# Side-chain swaps in a minibinder for a NusG-like domain

The target is a NusG-like N-terminal domain-containing protein from Verrucomicrobiota.

Target sequence: MIAMSAPTDEMTDPDVPQWYCLRSQPKHEHIAAAQLRRSMGIEVFCPRVRIQKNTRTGLKWFVESLFPNYLFARFPLRAHHAQVRYSPGISGLVRFGDRFATVSDPAIAELLAFIGPDEVRTMAYQLTTGDDVEIVAGPLRGQHGVVTGLHAAKERVRILLEFLGQTREIEVSLTAVFRQARTPAS

Starting binder sequence: MKEIKEILEAAQEKAKKTGSTLSIEILELYGLQLADMEERGPEGLDEYAEKNFSKIKAALEFMEAEQ

The two are predicted to dock like this:
């Protein structure tokens, strides 16, 4: 009953190794990557980042997957699909319709160069009082201001800005602001 | 749901404007994951937002470092 006019074998070349996007079980990204490397000897990209987050007790360092619940592996689909799909820690391959998601070799190579050979990269400094910010979501999108306070536990930030000719201090979600480049002598 | 998509779109626009290849590629992978998580329904999108908003913001900071 498959559509007779559809190309049934041409979505990707299943005999050419390509980078596929894999879903993992929660918090099993690193374990699944190690298992794939050990048992199948295939190339796996499962990067982690060392990042600061605001907590109730101050700024703390965490090591997390750069892409939670996902990892990437390079293999020929036809030969290895079943072994990869049922590898410990893997919950599936990402697919949209009849096409499995792929990532180009150059894209993975560039990300590897950025992350480094240990696949762990320390990421940049987080938002602090005095930072210049742009609001990127919500009704004040496009406005600029200066951080005057942070409520890390509630992920809220107070910003001093000029709106309709008035200087106002507002509170918005931490997710709604992007830090702008720091001004040296400010 | 709507907020995280706006944030990712804003990040993608900024990366294109500055021309940072690294940031464009990182943010494209987050877009791929967002699309996959959306197909899992509302719980998937909430999970995506909770896990990734700080990393999307950090990717923008790397764009500044590349300037």
């Amino acid at each position: 009953m498959i559509a007779m006019s559809a190309p049934t074998d041409e979505m990707t070349d299943p005999d050419v190794p390509q980078w596929y996007c894999l879903r993992s079980q929660p918090k099993h990204e690193h374990i699944a990557a190690a298992q794939l490397r050990r048992s199948m000897g295939i190339e796996v990209f499962c990067p982690r980042v060392r990042i600061q987050k605001n907590t109730r007790t101050g700024l703390k360092w965490f090591v997390e997957s750069l892409f939670p619940n996902y990892l990437f592996a390079r293999f020929p689909l036809r030969a290895h699909h079943a072994q990869v799909r049922y590898s410990p820690g893997i919950s599936g391959l990402v697919r949209f319709g009849d096409r499995f998601a792929t990532v180009s070799d150059p894209a993975i190579a560039e990300l590897l160069a950025f992350i480094g050979p240990d696949e762990v990269r320390t990421m940049a400094y987080q938002l602090t009082t005095g930072d210049d910010v742009e609001i990127v979501a919500g009704p004040l999108r496009g406005q600029h201001g200066v951080v005057t306070g942070l409520h890390a536990a509630k992920e809220r930030v107070r910003i001093l800005l000029e709106f309709l000719g008035q200087t106002r201090e507002i509170e918005v979600s931490l997710t709604a602001v992007f830090r702008q480049a720091r001004t040296p002598a400010s | 749901m709507k907020e995280i998509k706006e944030i990712l779109e804003a990040a993608q626009e900024k990366a294109k404007k500055t021309g940072s290849t690294l940031s464009i590629e990182i943010l494209e992978l987050y877009g791929l994951q967002l699309a996959d998580m959306e197909e899992r329904g509302p719980e998937g999108l909430d999970e995506y937002a909770e896990k990734n908003f700080s990393k999307i913001k950090a990717a923008l900071e790397f764009m500044e470092a590349e300037q």

However plausible they seem, all structures and binding effects here are computed, not measured.

1. The first design swaps E to R at position 3 of the binder. Predicted binding is improved, and this becomes the baseline. E3 rests against the target's A137, which arginine only grazes, so the local contacts do not explain the gain. Elsewhere, binder I7 reaches target A176, while binder Y30 loses its hold on target L66 and F67.

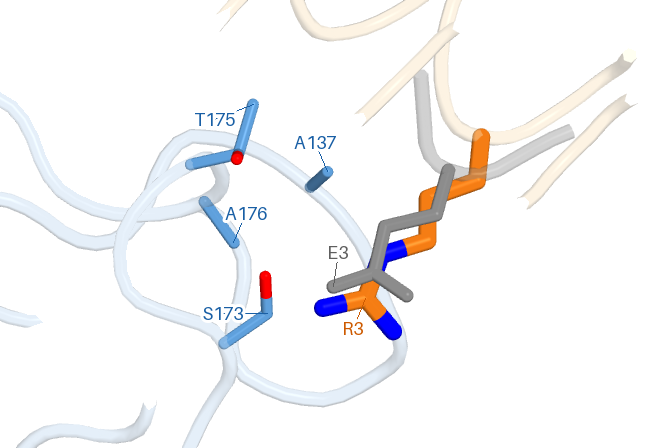
E to R at position 3 near target A137, T175 and A176, with the old side chain gray, the new one orange and target residues blue. These views use one predicted model apiece and draw its polar contacts as dashes; the text goes by what most predictions agree on, which may be fewer bonds.

2. With K to R at position 14 and F to Q at position 62, predicted affinity rises. Arginine keeps lysine's hydrogen bond to the target's R179 backbone and also lies against F178 and A181. Glutamine gives up phenylalanine's packing on target F114 and R121, but its amide suits the backbone of A124 and Y125, forming hydrogen bonds there. Either swap could be responsible, and both are kept.

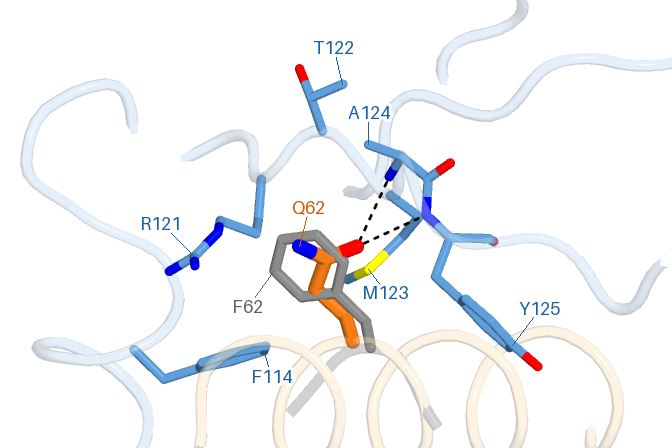
F to Q at position 62, with target F114, R121, M123, A124 and Y125.

3. Swapping L to E at position 32 and D to E at position 36 makes the design far less likely to bind, by the model. It cannot be placed reliably, and the baseline stands. L32 normally sits on the target's C21, F96 and A101, a nonpolar patch where burying a carboxylate would be costly. D36 pairs with target R23 and hydrogen-bonds to Y70, an arrangement that a longer acid might upset.

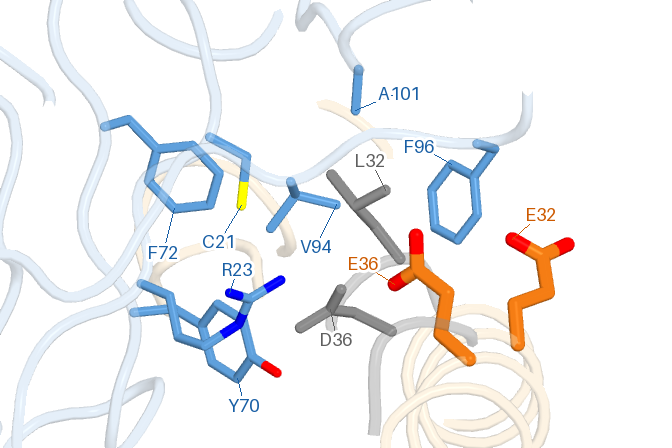
L to E at position 32 and D to E at position 36, overlaid on the earlier pose beside target C21, R23, Y70 and F96.

4. Next come T to R at position 21 and A to I at position 59. Predicted binding is reduced, so neither is kept. Arginine forms a salt bridge with target E110, which threonine hardly reaches, and isoleucine adds target L66 to alanine's contacts with F114 and M123. However, binder I7 loses target F178 and binder Q62 loses its bond to target Y125, perhaps because extra bulk disturbs the fit.

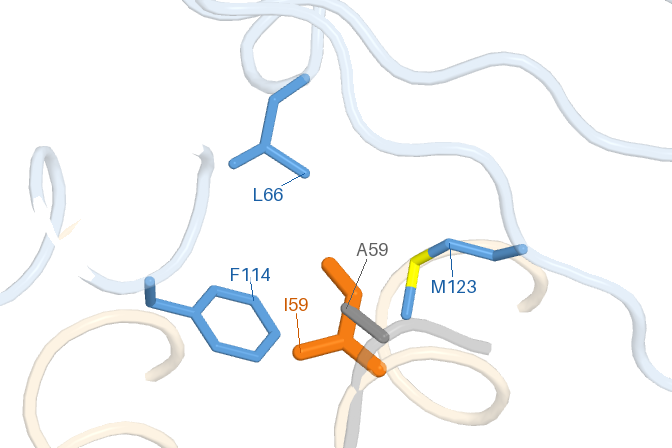
A to I at position 59, among target L66, F114 and M123.

5. This design carries E to R at position 6 and K to R at position 57. Predicted affinity falls sharply, and the baseline stays. E6 forms a salt bridge with target R141 and a hydrogen bond to the G138 backbone, whereas arginine, probably repelled by R141, finds no lasting partner. R57 loses lysine's bond to the target's V177 backbone and its packing on F178. The binder shifts, and either swap may be the cause.

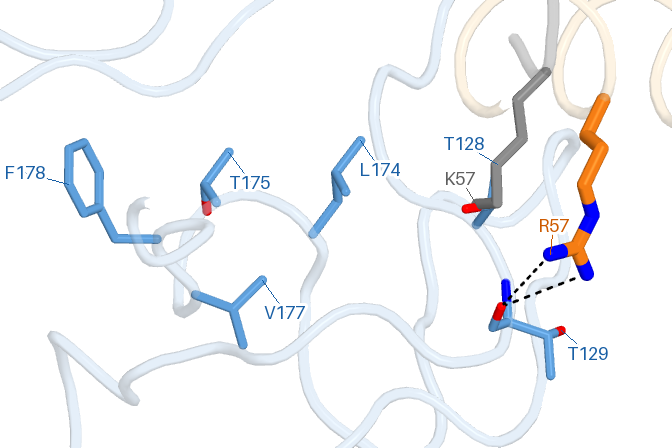
K to R at position 57, with target T128, T129, V177 and F178.

6. After M to V at position 37 and Y to S at position 48, predicted binding is greatly reduced, and both swaps are dropped. The shorter valine scarcely reaches target Y70, against which methionine lies, and serine loses tyrosine's hydrogen bond to target N69. The binder also moves, separating its E6 from target R141. These small local losses do not clearly explain so large an effect.

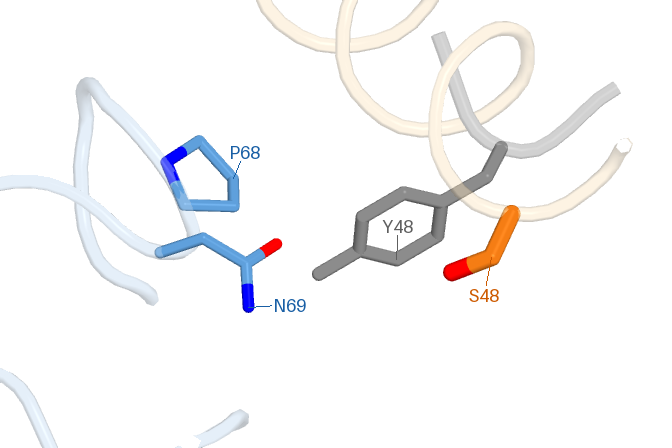
Y to S at position 48, with target P68 and N69.

7. A single swap, I to L at position 7, leaves the design much less likely to bind, by the model, and it is set aside. Isoleucine nestles among the target's A137, T175, A176 and F178. Leucine holds none of them, and the binder shifts, taking its E6 away from the target too. Since the two side chains are equally large and similarly nonpolar, the position of the branch probably matters.

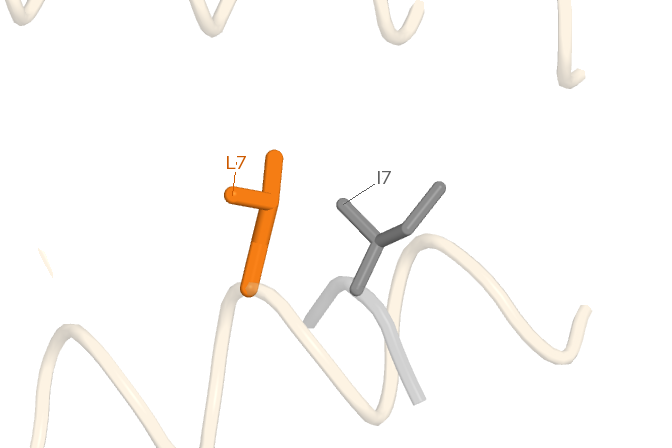
I to L at position 7, with the old binder superimposed on the new pose.

8. L to A at position 22 accompanies L to E at position 32. Predicted affinity drops steeply, leaving the baseline in place. No dependable pose emerges. Alanine removes most of a side chain that covers target E110, L111 and F114, while glutamate again replaces the leucine facing C21, F96 and A101. The swap shared with design 3 casts suspicion on a charge at position 32, though it is never tested alone.

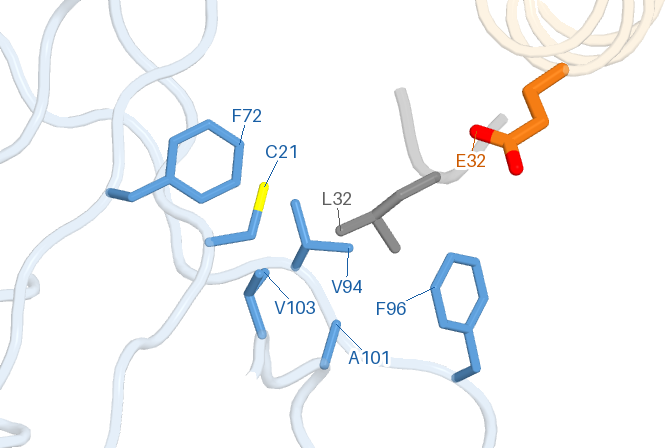
L to E at position 32, overlaid on the earlier pose near target C21, F96 and A101.

9. With E to I at position 25 and N to M at position 52, predicted binding is essentially unchanged, and neither is adopted. Isoleucine extends glutamate's contact with target A107 to I2, A3, E110 and L111. Methionine keeps asparagine's contact with target P68 and adds Y70. Losses may offset these gains, as binder L29 leaves target L111 and binder M37 leaves target Y70.

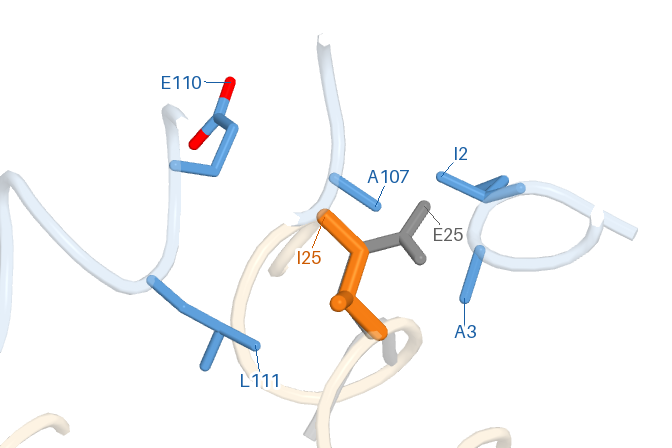
E to I at position 25, with target I2, A3, A107, E110 and L111.

10. The swaps are L to R at position 22 and A to L at position 58. The design is more likely to bind, by the model, and becomes the baseline. Arginine gives up target L111, but its long chain still lies on F114 and its charge pairs with E110. Leucine reaches beyond alanine's partner, target M123, to I51 and Y125. Charge pairing and fuller nonpolar packing could both contribute.

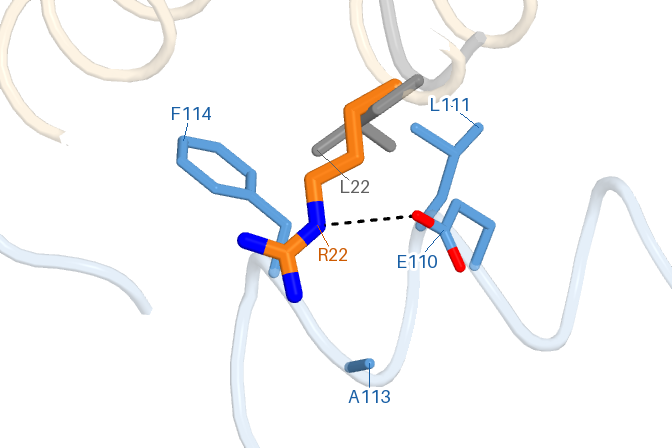
L to R at position 22, beside target E110, L111 and F114.

11. Swapping E to A at position 25 and K to L at position 55 leaves predicted affinity about level, so the baseline stays. Alanine touches target A107 and L111 just as glutamate does, suggesting that the acid adds little. Leucine loses lysine's salt bridge with target E64 and its packing on V49 and P68, apparently at little net cost.

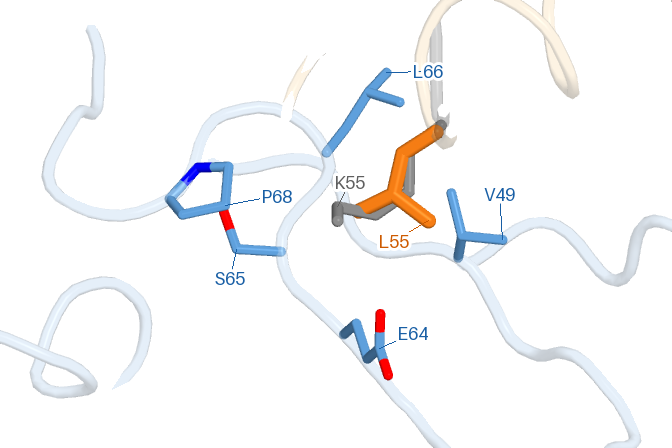
K to L at position 55, with target V49, E64, L66 and P68.

12. K to L at position 55 returns, now with M to I at position 63. Predicted binding is again about the same, and neither swap is retained. Isoleucine takes over methionine's nonpolar contact with target F114, while leucine merely brushes target E64, S65 and L66. The lysine's salt bridge thus looks dispensable in two settings.

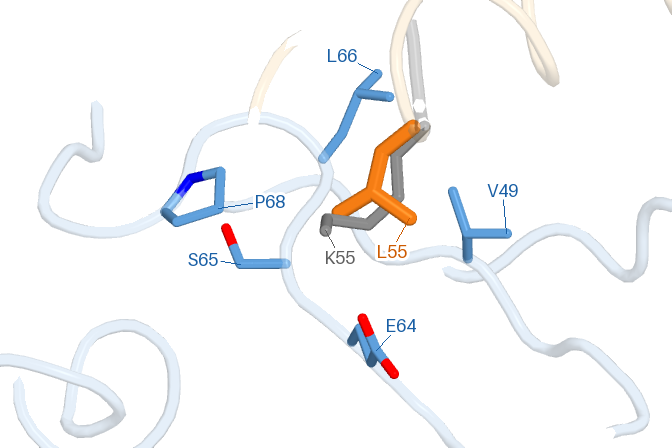
K to L at position 55, near target E64, S65 and L66.

13. With E to I at position 39 and Y to L at position 48, predicted affinity rises, and both swaps enter the baseline. Glutamate only skims the target's F96, whereas isoleucine settles against the ring, plausibly a better match for a nonpolar surface. L48 has no stable target partner, so tyrosine's hydrogen bond to target N69 appears unnecessary. The separate effects of the swaps remain unknown.

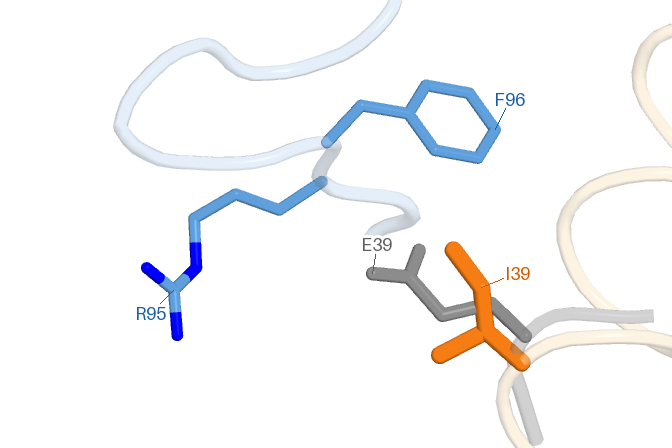
E to I at position 39, beside target R95 and F96.

14. E to D at position 6 is paired with E to H at position 25. Predicted binding is effectively unchanged, and the baseline holds. The shorter aspartate loses target A137 and G138 but keeps the salt bridge with R141, suggesting that charge matters more than reach. Histidine retains glutamate's packing and hydrogen-bonds to target E110, while binder R22 loses its salt bridge to that residue.

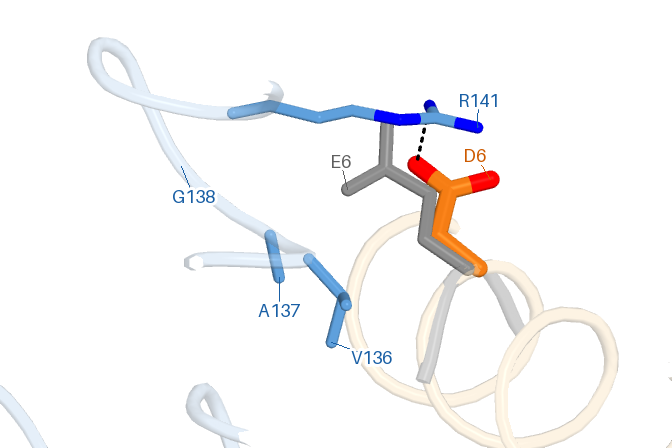
E to D at position 6, with target A137, G138 and R141.

15. Given L to R at position 29 and A to S at position 35, the design is far less likely to bind, by the model, and is discarded. Its placement on the target is uncertain. L29 normally occupies a hydrophobic site formed by target F67, F72, V103 and L111, probably a poor home for a charge. Serine also brings a hydroxyl to where alanine meets target F96.

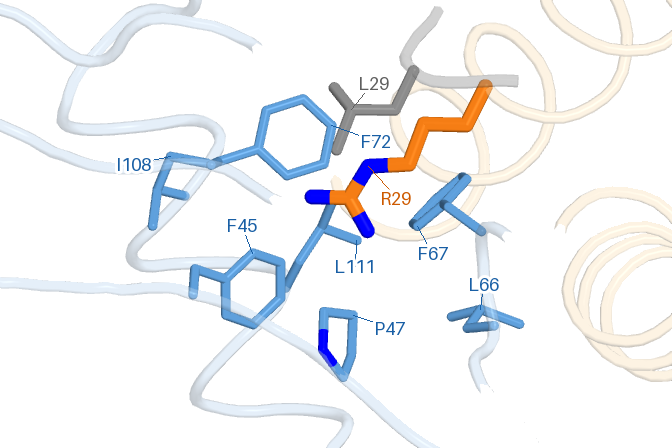
L to R at position 29, overlaid on the earlier pose among target F67, F72 and L111.

16. With L to M at position 29 and E to D at position 64, predicted affinity falls, and neither swap is kept. Methionine preserves leucine's contacts and adds target I108, while neither acid at binder position 64 engages the target steadily. Binder M37 loses target Y70, and binder S54 its bond to target E155. Leucine's shape may fit better, although aspartate could also weaken the binder's helix.

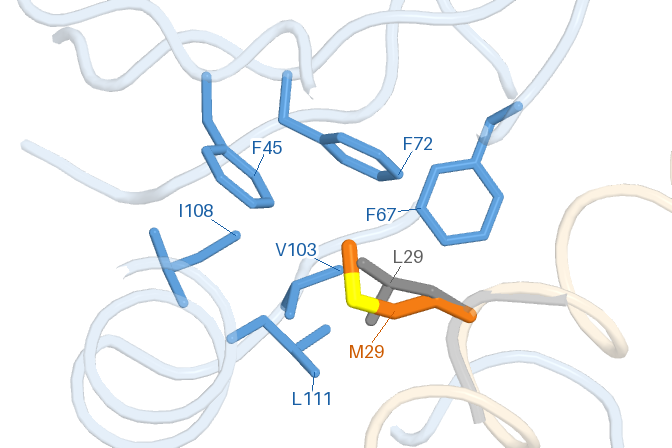
L to M at position 29, among target F67, F72, V103, I108 and L111.

Design 13 is the best overall, with predicted binding greatly improved over the start. It carries R3, R14, R22, I39, L48, L58 and Q62.

Final binder sequence: MKRIKEILEAAQERAKKTGSTRSIEILELYGLQLADMEIRGPEGLDELAEKNFSKIKLALEQMEAEQ

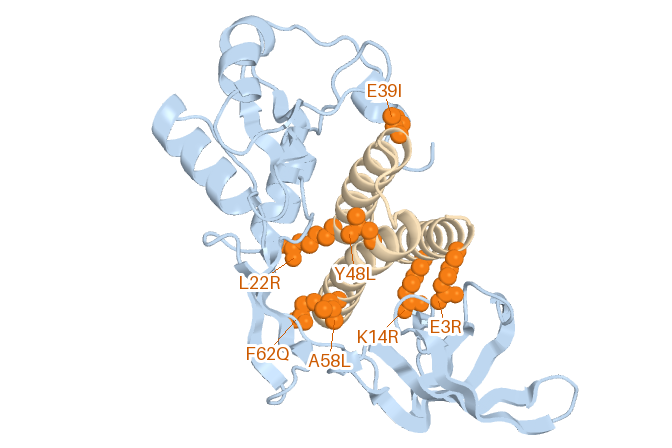
The final complex, with the target pale blue, the binder pale orange and side chains that differ from the start as orange spheres.

The predictions favor closely fitting nonpolar side chains at the heart of the interface: isoleucine at binder position 7 against target A137, T175 and A176, leucine at 29 against F67, F72, V103 and L111, and leucine at 32 against C21, F96 and A101. Binder I39 on target F96 and binder L58 on target M123 and Y125 extend this packing. Apart from position 7, this evidence comes from paired swaps.

Around that core, the favored designs place an acid at binder position 6 for target R141, aspartate at 36 for R23 and Y70, and arginine at 22 for E110 and F114. Binder R14, K57 and Q62 supply hydrogen bonds, and positions 25, 55 and 63 appear tolerant. The predictions argue against a charge at 29 or 32, a positive charge at 6, leucine at 7, and assuming that added contacts alone improve a design.